The target is the divalent-cation tolerance protein CutA from an unclassified Ignavibacteriota bacterium, possibly just one domain of it: MIKTENFIILICNTPNIDNAKQIAHKLVKEKLAACVNLFSGVTSIYEWEGAIEEETEITMIIKTLREYREQTEEMILEIHPFDTPEIIQIDVPASNGKYYDWLVGALKN

The starting binder is a nanobody (VHH): EVQLVESGGGLVQTGDSLRLSCAASGSLEDVILWAWFRQAPGKQRELVARVTSVGKTRYADFAKVRFTISRDTAKQTVYLQMSSLRPEDTAVYYCAVDSILKDYWGQGTQVTVSS

Modelled complex:
Amino acid sequence: MIKTENFIILICNTPNIDNAKQIAHKLVKEKLAACVNLFSGVTSIYEWEGAIEEETEITMIIKTLREYREQTEEMILEIHPFDTPEIIQIDVPASNGKYYDWLVGALKN
Amino acid sequence: EVQLVESGGGLVQTGDSLRLSCAASGSLEDVILWAWFRQAPGKQRELVARVTSVGKTRYADFAKVRFTISRDTAKQTVYLQMSSLRPEDTAVYYCAVDSILKDYWGQGTQVTVSS
Repeated sequence: MIKTENFIILICNTPNIDNAKQIAHKLVKEKLAACVNLFSGVTSIYEWEGAIEEETEITMIIKTLREYREQTEEMILEIHPFDTPEIIQIDVPASNGKYYDWLVGALKN
Repeated sequence: EVQLVESGGGLVQTGDSLRLSCAASGSLEDVILWAWFRQAPGKQRELVARVTSVGKTRYADFAKVRFTISRDTAKQTVYLQMSSLRPEDTAVYYCAVDSILKDYWGQGTQVTVSS
């Protein structure tokens, strides 16, 4: 394991798999994300306007570097069906060195 | 074997309007976005405008006021409405489609704007 300061995960949900695939493929094609994992079967439960809501969504796990965060967010917003989708960052403090080297090589210079 | 076919180009005068069309010859699958690019002689190809499958648009700075991209999803056709044309808009205009599996490019249509 090596320490990383710039490795991040972005998490964003879409209402269906087609939207998630469009975003994921575009991010990888543009070298803004090294990998995007699509997690189906996600149930989102939250309060909205006084009621508990339950929605089926797709969770995207987007592996990238901090320096591409703003470009990645901009691309998501352009393709995402919602005007203001939730996009959250998780910092990745360590990974194995060979994986990190691959991830950096997969992204823009 | 889907092909993109541009039409509507031609010779016009400064200040004129022109509408470009681009139609797919068959079914497109998994489309992410449609785009118009242009290339003037001796210059690099540049984005003019694009529209995503959810209807969100982006324009180059030179196009933001004078050009409008739109699409007819039922006809698999994208349009570029160009107004207040200038000699600087003279270029070959290319239609492009970015899909999950492949990118498509048209052969281009010439737009020439005379003084």

Residues are numbered sequentially along each chain, with no antibody numbering scheme. The site spans two helical stretches of the target, D18 to E30 and E74 to I79, and the loop from H80 to D83. The nanobody's CDR1 lies against target Q22 and I79, CDR2 meets the acidic E74 and E78 and the loop, and CDR3 faces K21, H25, K26 and K29.

Every structure and binding effect described here is a computed prediction, and none is a measurement. Each mutant is built on and compared with the template, the best design so far. Mutations are always in the binder.

What happens when D98E lengthens an acidic side chain in CDR3?

Result: Predicted binding is weaker. D98 forms salt bridges with target K26 and K29, close to the like-charged E30. Glutamate keeps this arrangement and adds packing against K29, so the contacts do not explain the loss. The shorter acid may simply fit better.

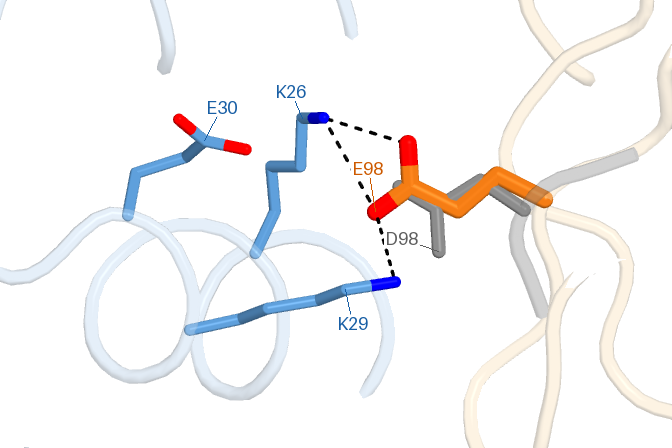
D98E beside target K26, K29 and E30, with the old side chain in gray, the new one in orange and target residues in blue. Each close-up shows one of several predicted models, with close polar atoms joined by dashes; the text goes by what most predictions agree on, which may be fewer bonds.

How does the template respond to I32F in CDR1 together with D98S in CDR3?

Result: The predicted effect is strongly negative, and the mutant cannot be placed reliably on the target. Phenylalanine may crowd the spot where I32 rests on target Q22 and I79, while serine lacks the charge that pairs with K26 and K29. Either mutation could be responsible.

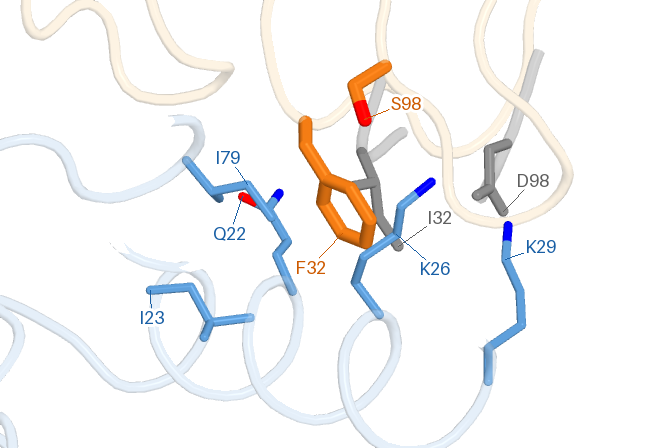
I32F and D98S with target Q22, I23, K26, K29 and I79.

What does L33F, an aromatic ring in place of a CDR1 leucine, do?

Result: It is predicted to be harmless but no real help, so the template stays. L33 only grazes target K26, whereas phenylalanine nestles against K26, M75, E78 and I79. Meanwhile, binder T52 loses its hydrogen bond to the E78 backbone, binder K56 stops packing on E78, and binder R50 is no longer near the like-charged K26. Gains and losses may cancel.

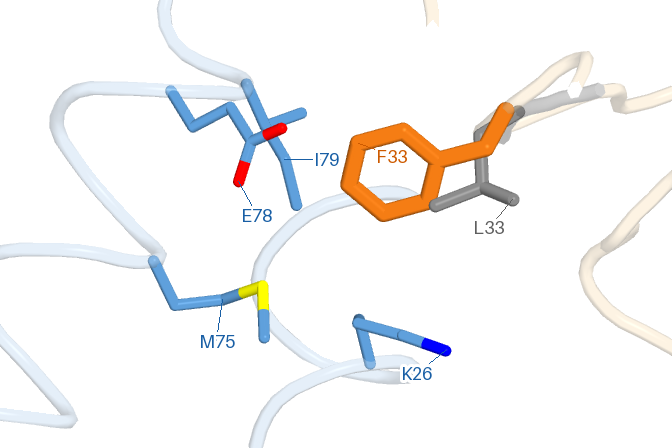
L33F among target K26, M75, E78 and I79.

What follows from K56Q, which puts a neutral amide in CDR2?

Result: Predicted binding is much weaker, with no dependable pose. K56 packs against target E78 and donates hydrogen bonds to the backbone of L77, H80 and F82. Carbonyls exposed at the end of a helix welcome a positive group, and the shorter, uncharged glutamine probably cannot serve them as well.

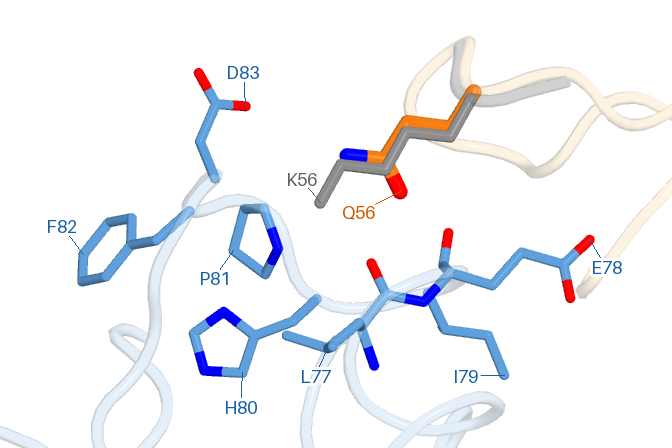
K56Q overlaid on the template's pose, beside target L77 through D83.

How does R58Y, also in CDR2, compare?

Result: The modelled interface deteriorates. R58 makes salt bridges with target E74 and E78, while tyrosine merely brushes E78. Binder I32 gains packing on target K26, and binder R50 no longer sits near that lysine, but this apparently cannot make up for the lost charge pairing.

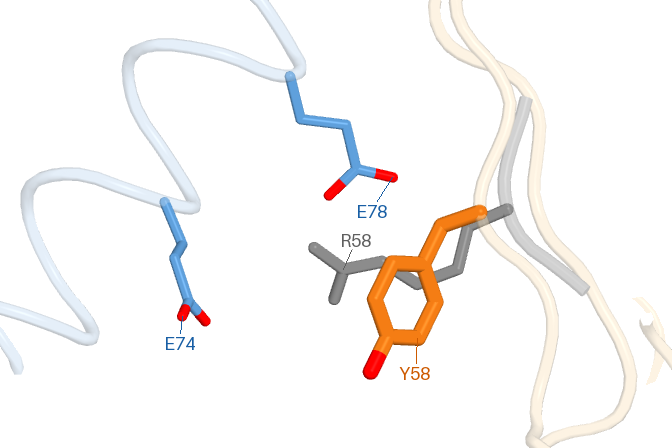
R58Y with target E74 and E78.

What is the effect of L101Y in CDR3?

Result: Predicted binding is essentially unchanged, and the mutation is not kept. Neither leucine nor tyrosine makes lasting contact with the target, which probably explains the indifference. The closeness of binder R50 to target K26 disappears again, with no evident benefit.

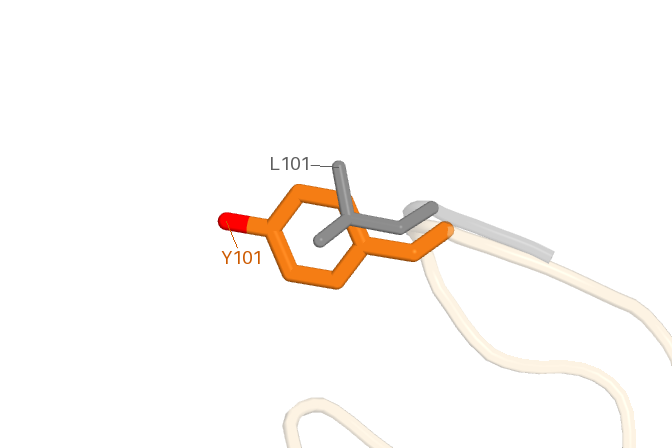
L101Y, with no target residue near enough to draw.

What if L33P places a proline in CDR1?

Result: The mutation is predicted to be very harmful, leaving no trustworthy pose. L33 has little contact with target K26 to lose, so the cause may lie within the binder. Proline removes a backbone hydrogen-bond donor and restricts the chain, which could distort CDR1.

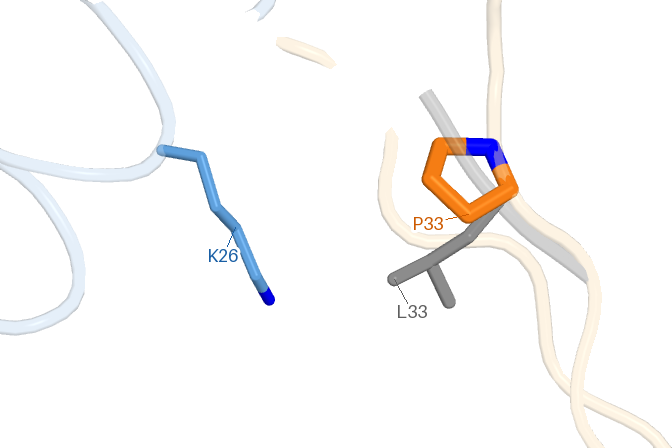
L33P overlaid on the template's pose, near target K26.

How do R58Y and D98P behave together?

Result: The modelled interface deteriorates severely, and no pose is convincing. The mutant gives up the charges that pair with target E74 and E78 on one side and K26 and K29 on the other. R58Y alone costs less, so proline seems to add damage, through lost charge, a constrained CDR3 or both.

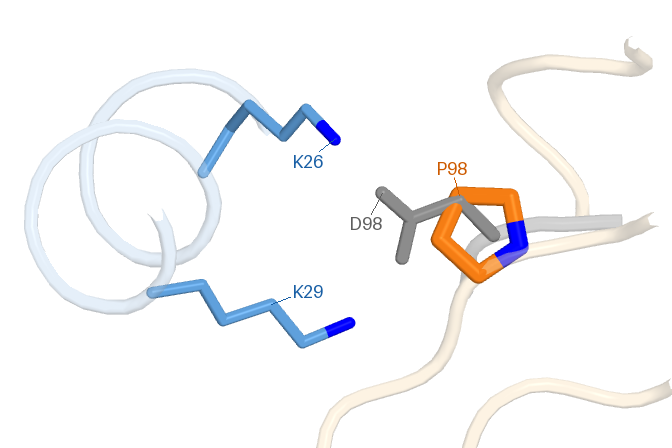
D98P from this double mutant, overlaid on the template's pose beside target K26 and K29.

What about D98M, which trades the acid for a flexible, nonpolar side chain?

Result: The predicted effect is heavily negative, and the binder's placement becomes uncertain. Methionine would avoid repulsion from target E30, but it cannot form salt bridges with K26 and K29. Taken with the other substitutions here, this suggests that position 98 needs negative charge, preferably on a short side chain.

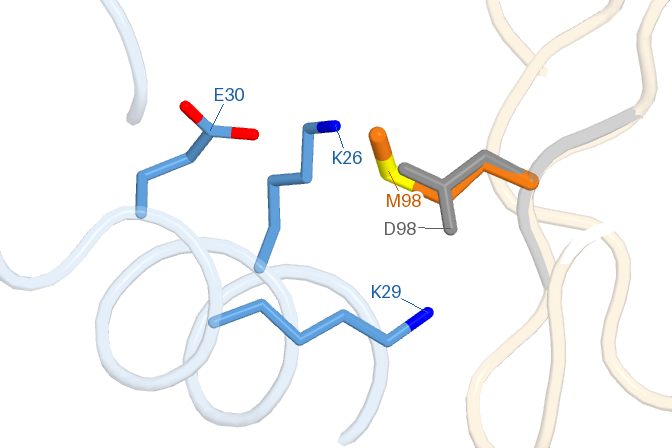
D98M overlaid on the template's pose, with target K26, K29 and E30.

What comes of pairing V31I with L33K in CDR1?

Result: Predicted binding is far weaker, without a credible pose. V31 bonds to target Q22 through its backbone, which isoleucine could in principle still do. Lysine at 33 would bring a positive charge close to target K26. That makes L33K a plausible cause, though the two mutations are not separated.

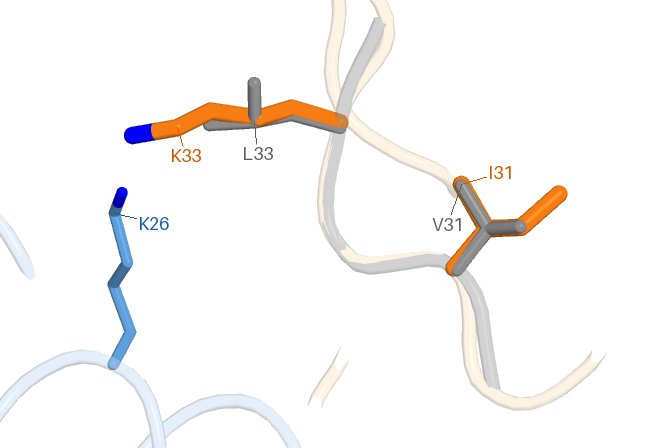
V31I and L33K overlaid on the template's pose, with target K26.

What happens when L33F is combined with T52S in CDR2?

Result: The modelled interface improves, and this mutant becomes the template. F33 again packs against target K26, M75, E78 and I79. Serine gives up threonine's packing on E78 and I79 but holds the hydrogen bond to the E78 backbone that is lost with L33F alone. Binder S99 loses its backbone bond to target K29.

Since L33F alone is neutral, T52S makes the difference in this setting, perhaps because dropping a methyl group lets the ring and the hydrogen bond coexist. T52S is not tested without the ring.

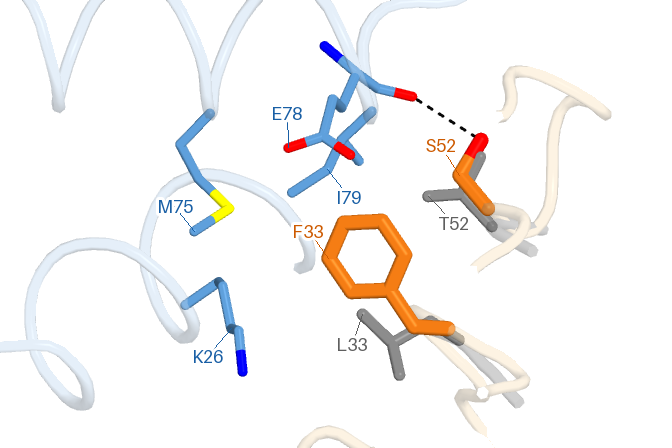
L33F and T52S with target K26, M75, E78 and I79.

How do E29F in CDR1 and K102G in CDR3 affect the template?

Result: The pair is predicted to be harmless, with no clear gain, and is set aside. Binder position 29 has no persistent target contact as either glutamate or phenylalanine. K102 has none either, and glycine only skims target K29. Both positions appear peripheral.

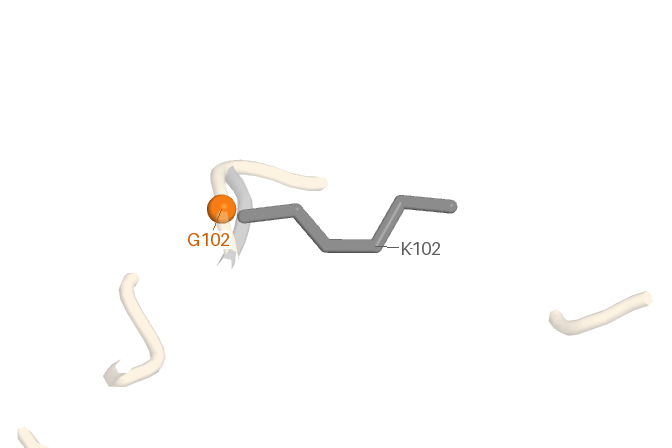
K102G from this double mutant, with no target residue within drawing range.

What do V31A and F33W, one smaller and one larger, do to CDR1?

Result: Their predicted effect is sharply negative, and no reliable pose emerges. Tryptophan may be too large for the space F33 fills between target K26, M75, E78 and I79. Alanine could keep the backbone bond to target Q22 but might support the loop less well. Their separate effects are unknown.

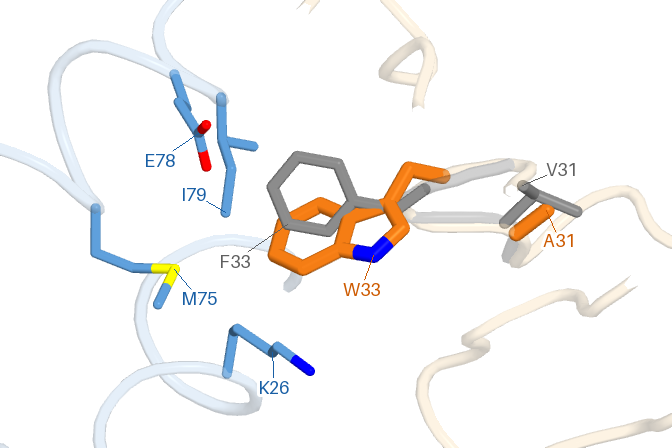
V31A and F33W with target K26, M75, E78 and I79.

How does the small, polar side chain of F33S fare?

Result: Predicted binding is much weaker. The binder adopts a different pose, in which serine hydrogen-bonds to target E30 and the ring's packing against K26, M75, E78 and I79 is gone. Nonpolar bulk here probably helps hold the binder's orientation.

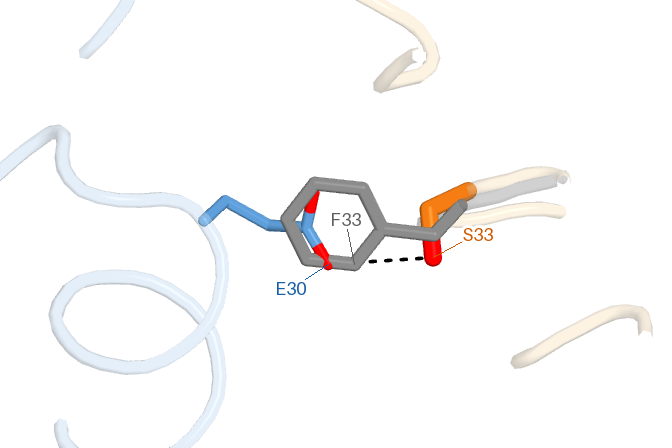
F33S near target E30, with the template binder overlaid on the mutant's pose.

What does D30L, an acid replaced by leucine in CDR1, bring?

Result: It is predicted to be helpful and is carried forward with L33F and T52S. Binder D30 has no stable target contact, whereas leucine packs against target D18 and Q22. Added contact surface and the removal of an acid near D18 could both contribute.

CDR3 adjusts too. Binder S99 regains its backbone hydrogen bond to target K29, and binder I100 gains one to H25 while losing its packing on K21.

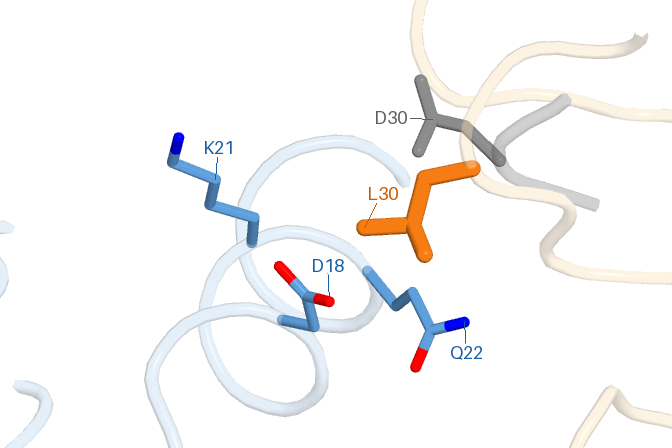
D30L with target D18, K21 and Q22.

What is the outcome of R50N in CDR2?

Result: The modelled interface deteriorates badly. R50 forms a salt bridge with target E78 despite lying near the positive K26. The short, neutral asparagine hardly reaches E78. The attraction evidently matters more than the nearby repulsion.

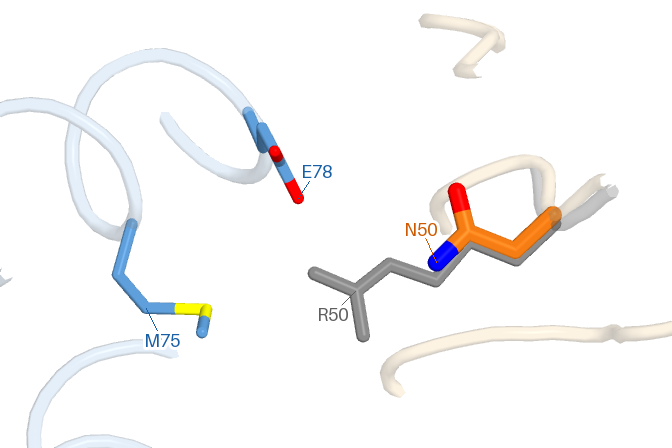
R50N with target M75 and E78.

How does the template take F33P in CDR1 with S53L in CDR2?

Result: The combination is predicted to be highly harmful, and its pose is unresolved. Proline removes the ring that lies against target K26, M75, E78 and I79, and leucine lacks the hydroxyl with which S53 can bond to Q22. Proline at 33 is already damaging alone, so little can be concluded about S53L.

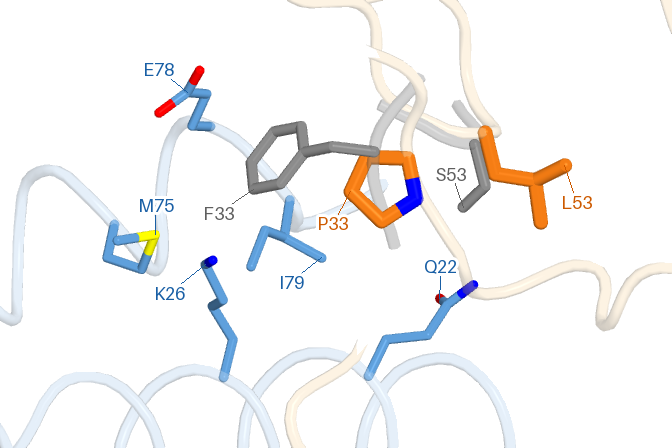
F33P and S53L overlaid on the template's pose, with target Q22, K26, M75, E78 and I79.

What happens with L30Y in CDR1 and R50M in CDR2?

Result: Predicted binding is far weaker, with no well-defined pose. Methionine cannot keep the salt bridge to target E78, which echoes R50N. Tyrosine may also fit against target D18 and Q22 less well than leucine, but this mutant cannot show that.

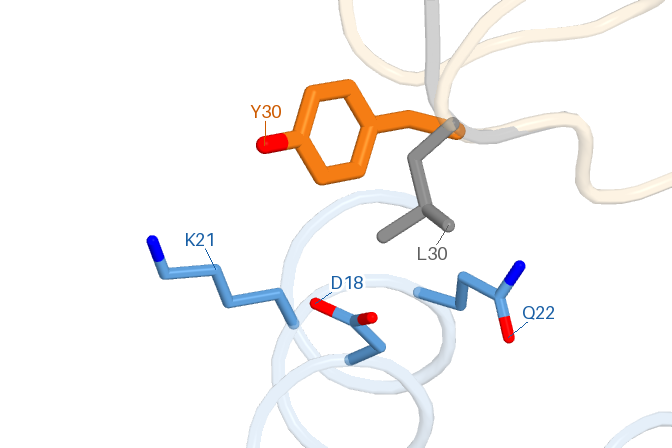
L30Y from this double mutant, with target D18, K21 and Q22.

The best design overall carries D30L, L33F and T52S. Its predicted binding is much stronger than that of the starting nanobody, and its interface is modelled with confidence.

Its sequence is: EVQLVESGGGLVQTGDSLRLSCAASGSLELVIFWAWFRQAPGKQRELVARVSSVGKTRYADFAKVRFTISRDTAKQTVYLQMSSLRPEDTAVYYCAVDSILKDYWGQGTQVTVSS

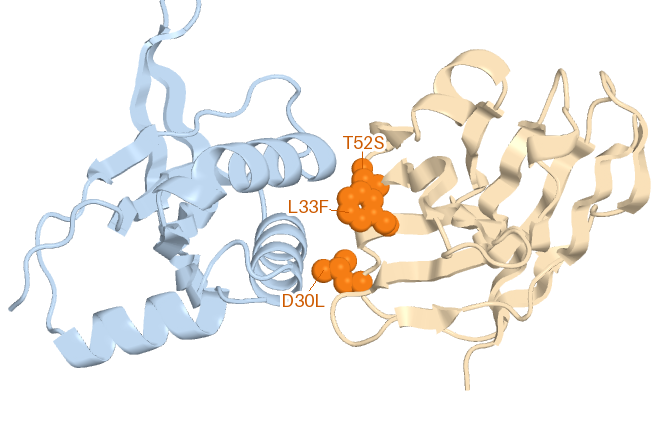
The whole final complex, with the target in pale blue, the binder in pale orange and the side chains that differ from the start as orange spheres.

Against this target, the predictions favor matched charges around a snug nonpolar center. Binder R50 and R58 pair with target E78, and K56 bonds to the backbone of L77, H80 and F82. On the other side, a short acid at binder position 98 meets target K26 and K29, joined at K29 by binder D103, which is untested.

Between these groups, the favored choice is phenylalanine at binder position 33, against target K26, M75, E78 and I79, accompanied by a small serine at 52 that bonds to the E78 backbone. Leucine at binder position 30 extends the packing to target D18 and Q22. Binder V31, I32 and S53 also contact Q22, though none is mutated alone.

The predictions argue against neutralizing binder positions 50, 56, 58 or 98, lengthening the acid at 98, or putting proline or serine at 33. Lysine and tryptophan at 33 are suspect too, on the weaker evidence of double mutants. The changes tried at binder positions 29, 101 and 102, which have little or no contact with the target, offer no predicted gain.